# Side-chain substitutions in an antibody Fv against 8-oxo-dGTP diphosphatase

Target, 8-oxo-dGTP diphosphatase from Actinomycetes: MPNQIIVAGAIIADCTLLVAQRDRPPELAGRWELPGGKVRAGETEPEALARELAEELGVEVAVGERLGGDIDLDSTATLRAYRVELIGGRPHPREHRALRWVTAAELHAVDWVPADRGWLAALADAL

Starting Fv, with VH and VL each numbered sequentially: VH: QVQLVQSGAEVKKPGASVKVSCKAFGYSFTGRAIHWVRQAPGQGLEWVGWINPRTGKTNYAQKFQGRVTMTRDTSISTAYMELSRLRSDDTAVYYCARYAINEARLDIWGQGTMVTVSS VL: DIQMTQSPSSVSASVGDRVTIACRASESIGDNLNWYQQRPGKAPQLLIYAADTLQSGVPSRFSGSGSGTDFTLTINSLQPEDFATYYCQQDKSSKTTFGGGTKLEIK

This is the structural model for those sequences.
């Protein structure tokens, strides 16, 4: 079965990381994630990520290098994180409950969506 | 204290090039973009472009595409803007400014560098 | 590119007056609008960002308002040091643009 690729953006600015609080589904509501979404047919992963971040946050971004390793979800989906530069606009929580900029020291205190914890070491190194 | 210090005034002939420097103090140079904005005598502010000091990526206003080059040297926390094939209407004060990314604003400006292009 | 239109291009006012300066974007920019003050012979300085948030150290007589396409800068009780040119700037796009400026002259 083909895996669904889900891309996530590590938006890093001023030595802080943007994290987004999920509003749904009920089992993940209130937990924090790197924002992103599913890759559509005909898109590259960077194109999908830029589109998702524009939709979710209202910003223009430049998608950079992969960050951390792949994270496999239930053998049906693979999460991939990218370093992302914010190049236009201020982030707004259009689909999330809230947004937060966190420092390297704050990373472990964040109530992460469980899968995203797999990136913590790479995120700390990037900050 | 955070500041940007620019190189001194330049007088150039038409057809020459000029390279203006902008040295950053008091913050992590690679953590913030540097914008360049110019102002001709008696005129308004005109955006020239930006550089990301970490990656070296640039974005230029269409008007300057092909004539401007922005670079940086991270070892000395310095950004550069070079403008080639100078014309008299390039006479202006050239500013560098730090971009505060998470608030989308230009929060710290250099003192400006006067570039005069005269025959 | 997003065009920024400022009006008026110049205004004369007396100390103590209330002055408003308008800025209009050619398309919606949300709250991605900044205001800068430039005193004669000096570099611009940030006054207001995110349409209505005062930069640290800016006197409370300055205020900003608006969203979408129409924005205003208001100076209550104009002071002699407010003689300057004021610029709006959109930062919705990676190719930022400035308005043409409004020169404020004190009578």
């Amino acid at each position: 079965m083909p895996n669904q690729i889900i891309v996530a953006g590590a938006i890093i600015a001023d030595c802080t990381l943007l994290v987004a609080q999920r509003d749904r589904p009920p089992e993940l509501a209130g937990r924090w994630e790197l924002p992103g979404g599913k890759v559509r047919a005909g898109e590259t992963e960077p194109e999908a990520l830029a589109r998702e971040l524009a939709e979710e946050l209202g910003v223009e971004v430049a998608v950079g290098e992969r960050l951390g390793g792949d994270i496999d979800l239930d053998s049906t989906a693979t999460l991939r994180a990218y370093r992302v530069e914010l190049i236009g606009g201020r982030p707004h929580p259009r689909e999330h409950r809230a947004l937060r900029w966190v420092t390297a020291a704050e990373l472990h205190a964040v109530d992460w969506v469980p899968a995203d914890r797999g990136w913590l070491a790479a995120l700390a190194d990037a900050l | 204290q955070v500041q940007l210090v620019q190189s001194g005034a330049e007088v150039k002939k038409p057809g020459a090039s000029v390279k203006v420097s902008c040295k950053a103090f008091g913050y992590s140079f690679t953590g913030r973009a540097i914008h360049w904005v110019r102002q001709a005598p008696g005129q308004g502010l005109e955006w020239v472009g930006w550089i990301n000091p970490r990656t070296g990526k640039t974005n230029y206003a269409q008007k300057f595409q092909g004539r401007v080059t922005m670079t940086r040297d991270t070892s000395i926390s310095t950004a550069y803007m070079e403008l080639s094939r100078l014309r008299s209407d390039d006479t202006a004060v050239y500013y560098c400014a730090r971009y505060a990314i998470n608030e989308a604003r230009l929060d710290i400006w250099g003192q400006g560098t006067m570039v005069t292009v005269s025959s | 590119d997003i065009q920024m239109t400022q009006s008026p291009s110049s205004v004369s006012a007396s100390v103590g007056d209330r002055v408003t300066i308008a800025c209009r974007a050619s398309e919606s920019i949300g709250d991605n609008l900044n205001w800068y003050q430039q005193r004669p012979g000096k570099a611009p300085q940030l006054l207001i960002y995110a349409a209505d948030t005062l930069q640290s150290g800016v006197p409370s007589r300055f205020s900003g308002s608006g969203s979408g396409t129409d924005f205003t800068l208001t100076i209550n009780s104009l002071q002699p040091e407010d003689f300057a040119t004021y610029y709006c700037q959109q930062d919705k796009s990676s190719k930022t643009t400035f308005g043409g400026g409004t020169k404020l002259e004190i009578k």

All structures and outcomes described here are predictions from a structural model, plausible but untested by experiment.

## Trial 1: VH Ile101Ala

Replacing VH Ile101 in CDR-H3 with alanine was computed to be strongly favorable relative to the starting Fv. The isoleucine had rested against target Ala13 and Leu86, whereas alanine only grazed those residues, along with Asp14 and Gly89. Further along the loop, VH Glu103 gained a salt bridge to target Arg90.

A side chain can make contacts and still be too large for its site. The branched isoleucine may have kept CDR-H3 from settling against the target. This variant became the working design.

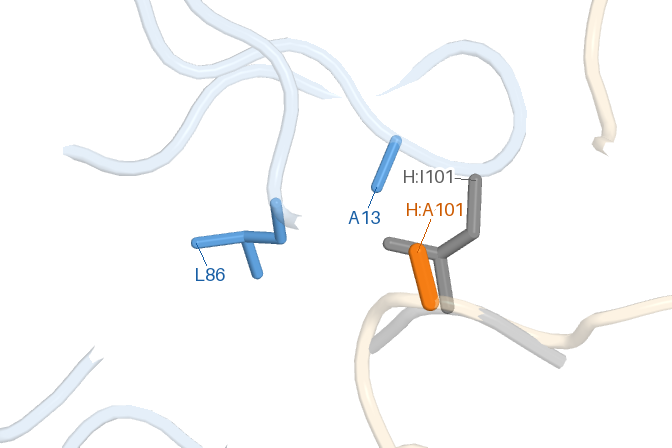
VH Ile101Ala beside target Ala13 and Leu86, with the old side chain in gray, the new one in orange and target residues in blue. These views use one predicted model apiece and draw its polar contacts as dashes; only those that persist from model to model count as bonds in the text.

## Trial 2: VH Arg54Asp

The charge reversal VH Arg54Asp, in CDR-H2, was computed to be unfavorable. In the working design, the arginine formed salt bridges with target Glu65 and Glu85 while lying against the similarly charged target Arg83. Aspartate paired with Arg83 but gave up both glutamates, and VH Asn52 came into contact with target Glu85.

On this patch of mixed charge, reaching the acidic residues seemed to matter more than relieving repulsion from the basic one. Arginine was kept.

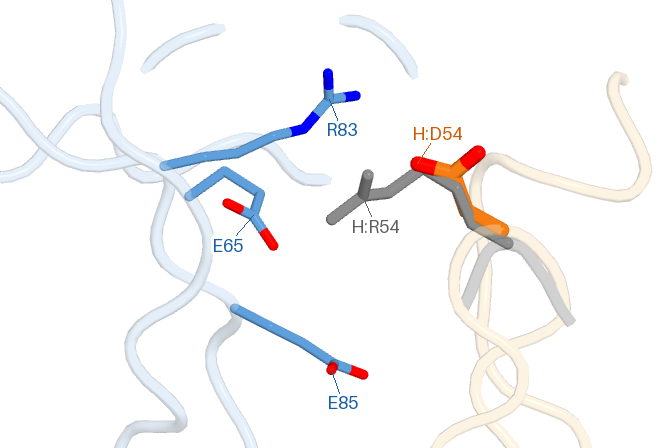
VH Arg54Asp with target Glu65, Arg83 and Glu85.

## Trial 3: VH Arg54Trp

At the same position, VH Arg54Trp was computed to be strongly unfavorable. Tryptophan lost the salt bridges to target Glu65 and Glu85 and only brushed Arg83, although VH Asn52 again met target Glu85.

An aromatic ring can stack against an arginine, but this one made little use of that opportunity. Unlike aspartate, it offered no replacement ion pair, which may explain the larger penalty. The working design was unchanged.

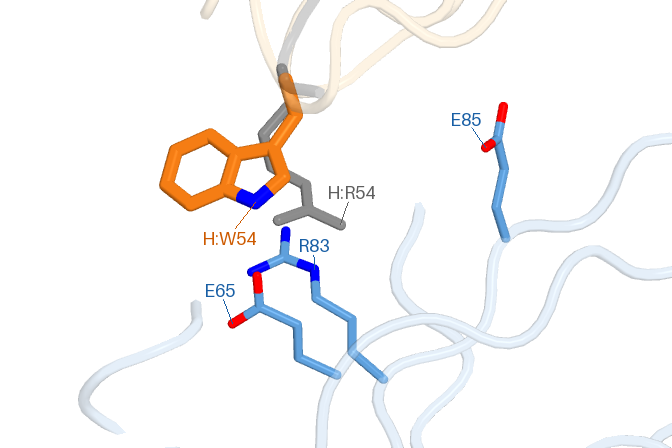
VH Arg54Trp with target Glu65, Arg83 and Glu85.

## Trial 4: VL Ser93Asp

In CDR-L3, the computed effect of VL Ser93Asp was unfavorable. Serine and aspartate both made only glancing contact with target Glu60, Ile87 and Gly88, so the contacts did not explain the difference. One possibility is that the added negative charge was poorly tolerated near target Glu60. Serine stayed.

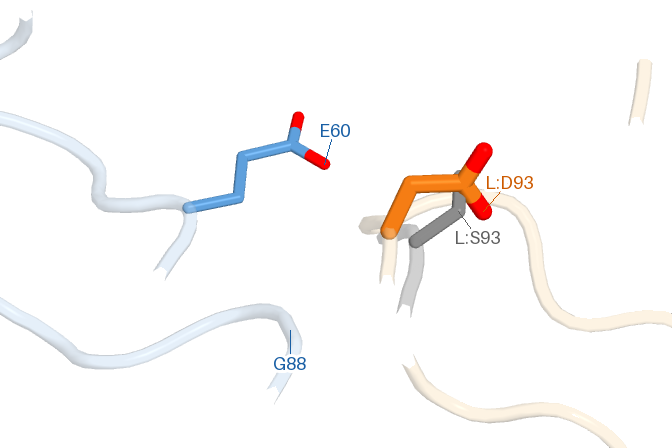
VL Ser93Asp near target Glu60 and Gly88.

## Trial 5: VL Asn32Pro

Proline in place of VL Asn32, in CDR-L1, was computed to be unfavorable. Asparagine lay against target Gly89 and hydrogen-bonded to the backbone of target Arg90. Proline preserved only the Gly89 contact. Elsewhere, VH Ala104 lost its contact with target Gly89, and VL Lys92 gained a hydrogen bond to the backbone of target Gly58.

Proline cannot donate a hydrogen bond and restricts the shape of its own loop, and either property could have contributed. The substitution was dropped.

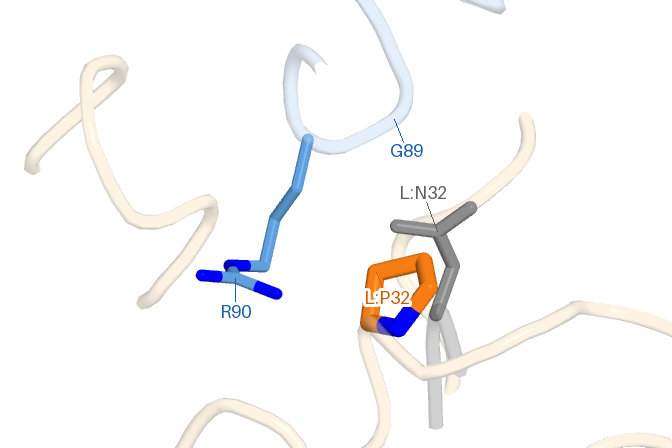
VL Asn32Pro beside target Gly89 and Arg90.

## Trial 6: VL Ser94Arg

The CDR-L3 substitution VL Ser94Arg was computed to be strongly unfavorable. Serine had hydrogen-bonded to target Glu60 through both its backbone and its side chain while sitting against target Ile87. The variant could not be placed reliably on the target, so its contacts were unknown.

Arginine might look like a natural partner for a glutamate, but it probably could not fit where the small serine did. The working design retained serine.

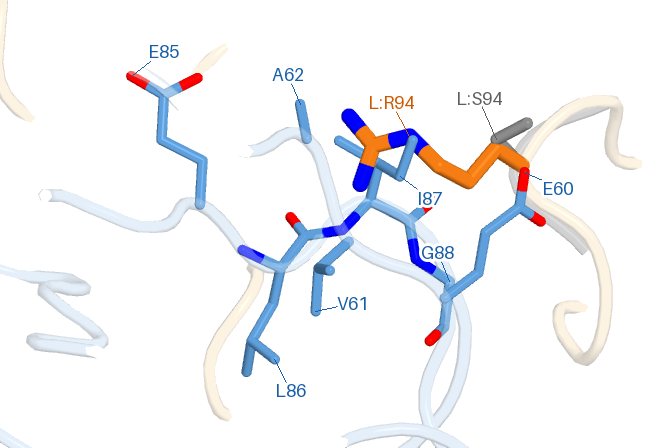
VL Ser94Arg, overlaid on the working design's pose, with target Glu60, Val61, Ala62, Glu85, Leu86, Ile87 and Gly88.

## Trial 7: VH Arg32Tyr

Exchanging VH Arg32 in CDR-H1 for tyrosine was computed to be favorable. Both side chains lay against target Asp14, but the salt bridge to it disappeared with the arginine. VH Ala104 also lost its contact with target Gly89.

These losses did not account for the improvement. Tyrosine may have covered the same surface at lower cost, since it is less flexible than arginine and has no charge to withdraw from water. VH Tyr32 joined the working design.

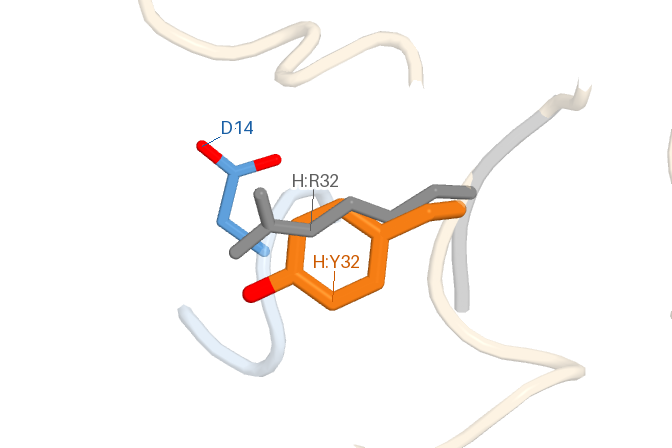
VH Arg32Tyr next to target Asp14.

## Trial 8: VH Asn102Ser

For VH Asn102Ser, in CDR-H3, the computed result was favorable. Serine kept the hydrogen bond to target Asp14 and the contact with target Trp101, but no longer pressed against Asp14 as asparagine had.

A hydroxyl seemed to provide the useful polar interaction with less bulk, consistent with limited room around this part of the loop. The substitution was carried forward.

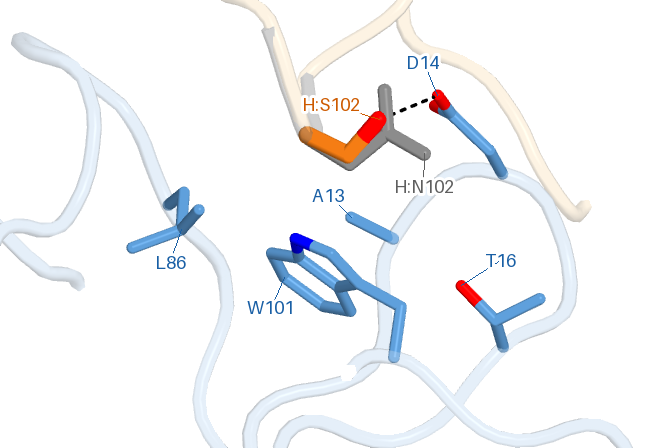
VH Asn102Ser among target Ala13, Asp14, Thr16, Leu86 and Trp101.

## Trial 9: VH Ser28Thr

VH Ser28Thr, in CDR-H1, was computed to be neutral. Serine had scarcely reached target Cys15, and threonine, with its extra methyl group, made fuller contact. That small gain, probably at the rim of the interface, seemed to add little. The working design kept serine.

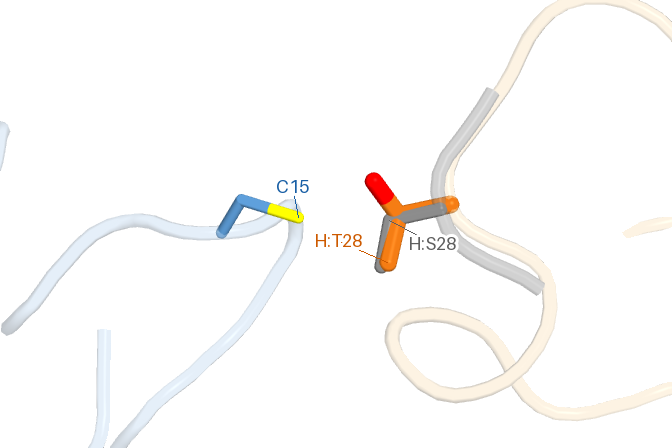
VH Ser28Thr beside target Cys15.

## Trial 10: VL Gly30Asp

Introducing aspartate at VL Gly30, in CDR-L1, made essentially no computed difference. Glycine had no consistent contact with the target, whereas aspartate formed a salt bridge with target Arg94. However, that arginine now also lay near the positive charge of VL Lys92.

The attraction and repulsion may have offset each other, and salt bridges exposed to water often contribute little in any case. The substitution was not adopted.

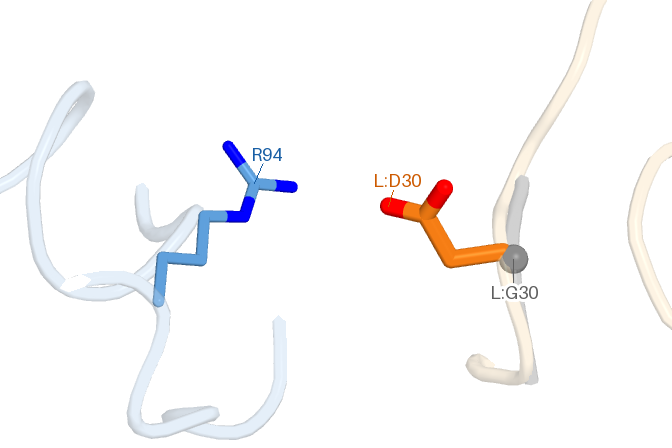
VL Gly30Asp with target Arg94.

## Trial 11: VL Asn32Leu

Also in CDR-L1, VL Asn32Leu was computed to be strongly unfavorable. Leucine contacted target Gly89 and Arg90 but could not reproduce asparagine's hydrogen bond to the Arg90 backbone. VL Asp31 lost its hydrogen bond to target His92, and VL Ala50 lost contact with target Arg90, although VH Ser102 gained a backbone hydrogen bond to target Asp14.

Leucine and proline both removed the same hydrogen bond, suggesting that this target loop needed a polar partner. The disturbance to neighboring contacts may explain why leucine cost more. Asparagine remained.

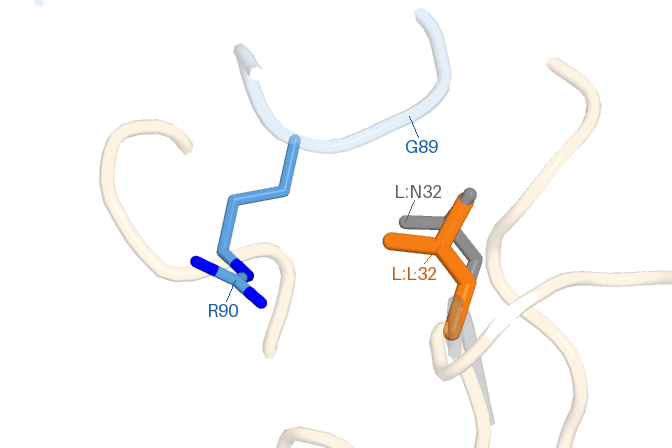
VL Asn32Leu beside target Gly89 and Arg90.

## Trial 12: VH Tyr99Arg

The computed effect of VH Tyr99Arg, in CDR-H3, was neutral. Tyrosine had skimmed target Asp14, Leu86, Ile87 and Gly88. Arginine hydrogen-bonded to the Leu86 backbone and lay against Ile87, while the backbone of VH Ser102 gained a hydrogen bond to target Asp14.

The cost of confining a long, charged side chain may have canceled the benefit of these contacts. Tyrosine stayed in the working design.

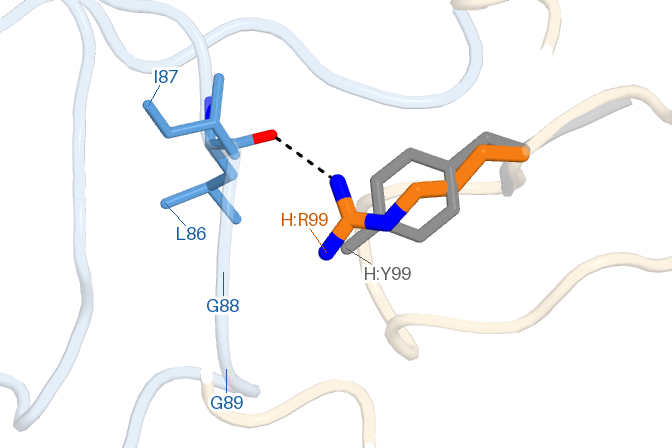
VH Tyr99Arg with target Leu86, Ile87, Gly88 and Gly89.

## Trial 13: VL Lys92Asn

Changing VL Lys92 in CDR-L3 to asparagine was computed to be neither favorable nor unfavorable. The lysine's backbone had hydrogen-bonded to that of target Gly89, whereas asparagine only lightly touched target Gly88 and Gly89. VH Ser102 again gained a backbone hydrogen bond to target Asp14, which may have balanced the loss. Lysine was retained.

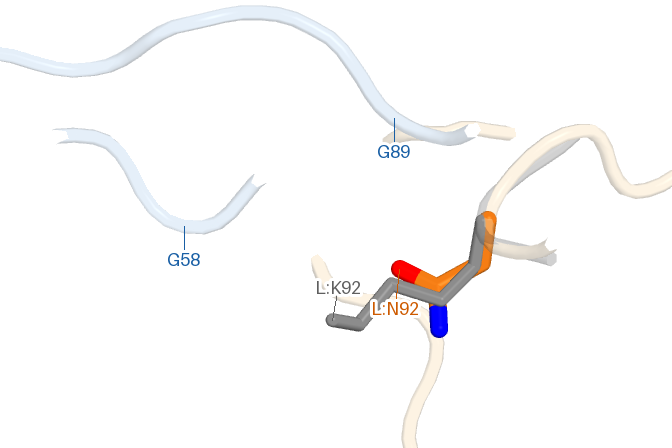
VL Lys92Asn near target Gly58 and Gly89.

## Trial 14: VL Asp91Ser

At the neighboring CDR-L3 position, VL Asp91Ser was computed to be favorable. Both residues made the same backbone-to-backbone hydrogen bond with target Gly89, and VH Ala104 regained its contact with that glycine.

The benefit was therefore probably indirect. Removing a carboxylate that had no charged partner on the target may have made this region easier to bury, or let the CDR loops fit more closely. Serine entered the working design.

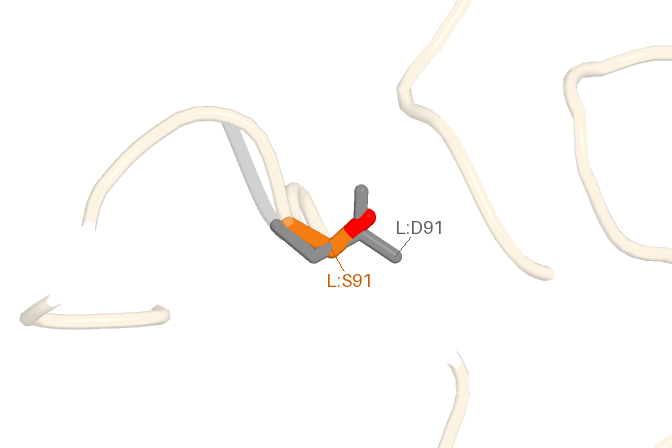
VL Asp91Ser, with no target residue near enough to be drawn.

## The resulting design

The best design combined VH Arg32Tyr/Ile101Ala/Asn102Ser with VL Asp91Ser. Together, these substitutions were computed to be strongly favorable relative to the starting Fv, and the interface was modelled with confidence.

Its sequence: VH: QVQLVQSGAEVKKPGASVKVSCKAFGYSFTGYAIHWVRQAPGQGLEWVGWINPRTGKTNYAQKFQGRVTMTRDTSISTAYMELSRLRSDDTAVYYCARYAASEARLDIWGQGTMVTVSS VL: DIQMTQSPSSVSASVGDRVTIACRASESIGDNLNWYQQRPGKAPQLLIYAADTLQSGVPSRFSGSGSGTDFTLTINSLQPEDFATYYCQQSKSSKTTFGGGTKLEIK

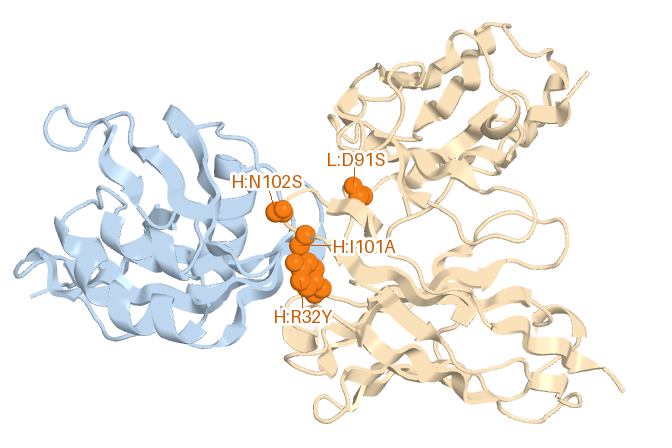
The whole final complex, with the target in pale blue, the Fv in pale orange and the side chains that differ from the start as orange spheres.

## What this target wants from a binder

Around target Asp14, the predictions favor uncharged residues: tyrosine at VH 32, a small alanine at VH 101 and a compact hydrogen-bonding serine at VH 102. For target Glu65 and Glu85, they favor the long, positive arginine at VH 54, despite the nearby target Arg83. VH Trp50 and VL Ser94 cover target Ile87, with the small serine also holding target Glu60 through hydrogen bonds.

Along the target loop from Gly89 to His92, the predictions favor polar partners for the backbone, namely the amide of VL Asn32 and the main chain of CDR-L3, with serine preferred to aspartate at VL 91. VL Asp31 and VH Glu103 pair with target Arg90 in the model, though neither they nor VH Trp50 were varied.

The predictions argue against nonpolar replacements at VL 32, aspartate at VL 93, a bulky arginine at VL 94, and aspartate or tryptophan at VH 54. Extra contacts at VH 28, VH 99 and VL 30 brought no clear computed gain. Overall, the predictions favor trimming bulk or dispensable charge while preserving the hydrogen bonds of VL Asn32 and Ser94 and the salt bridges of VH Arg54.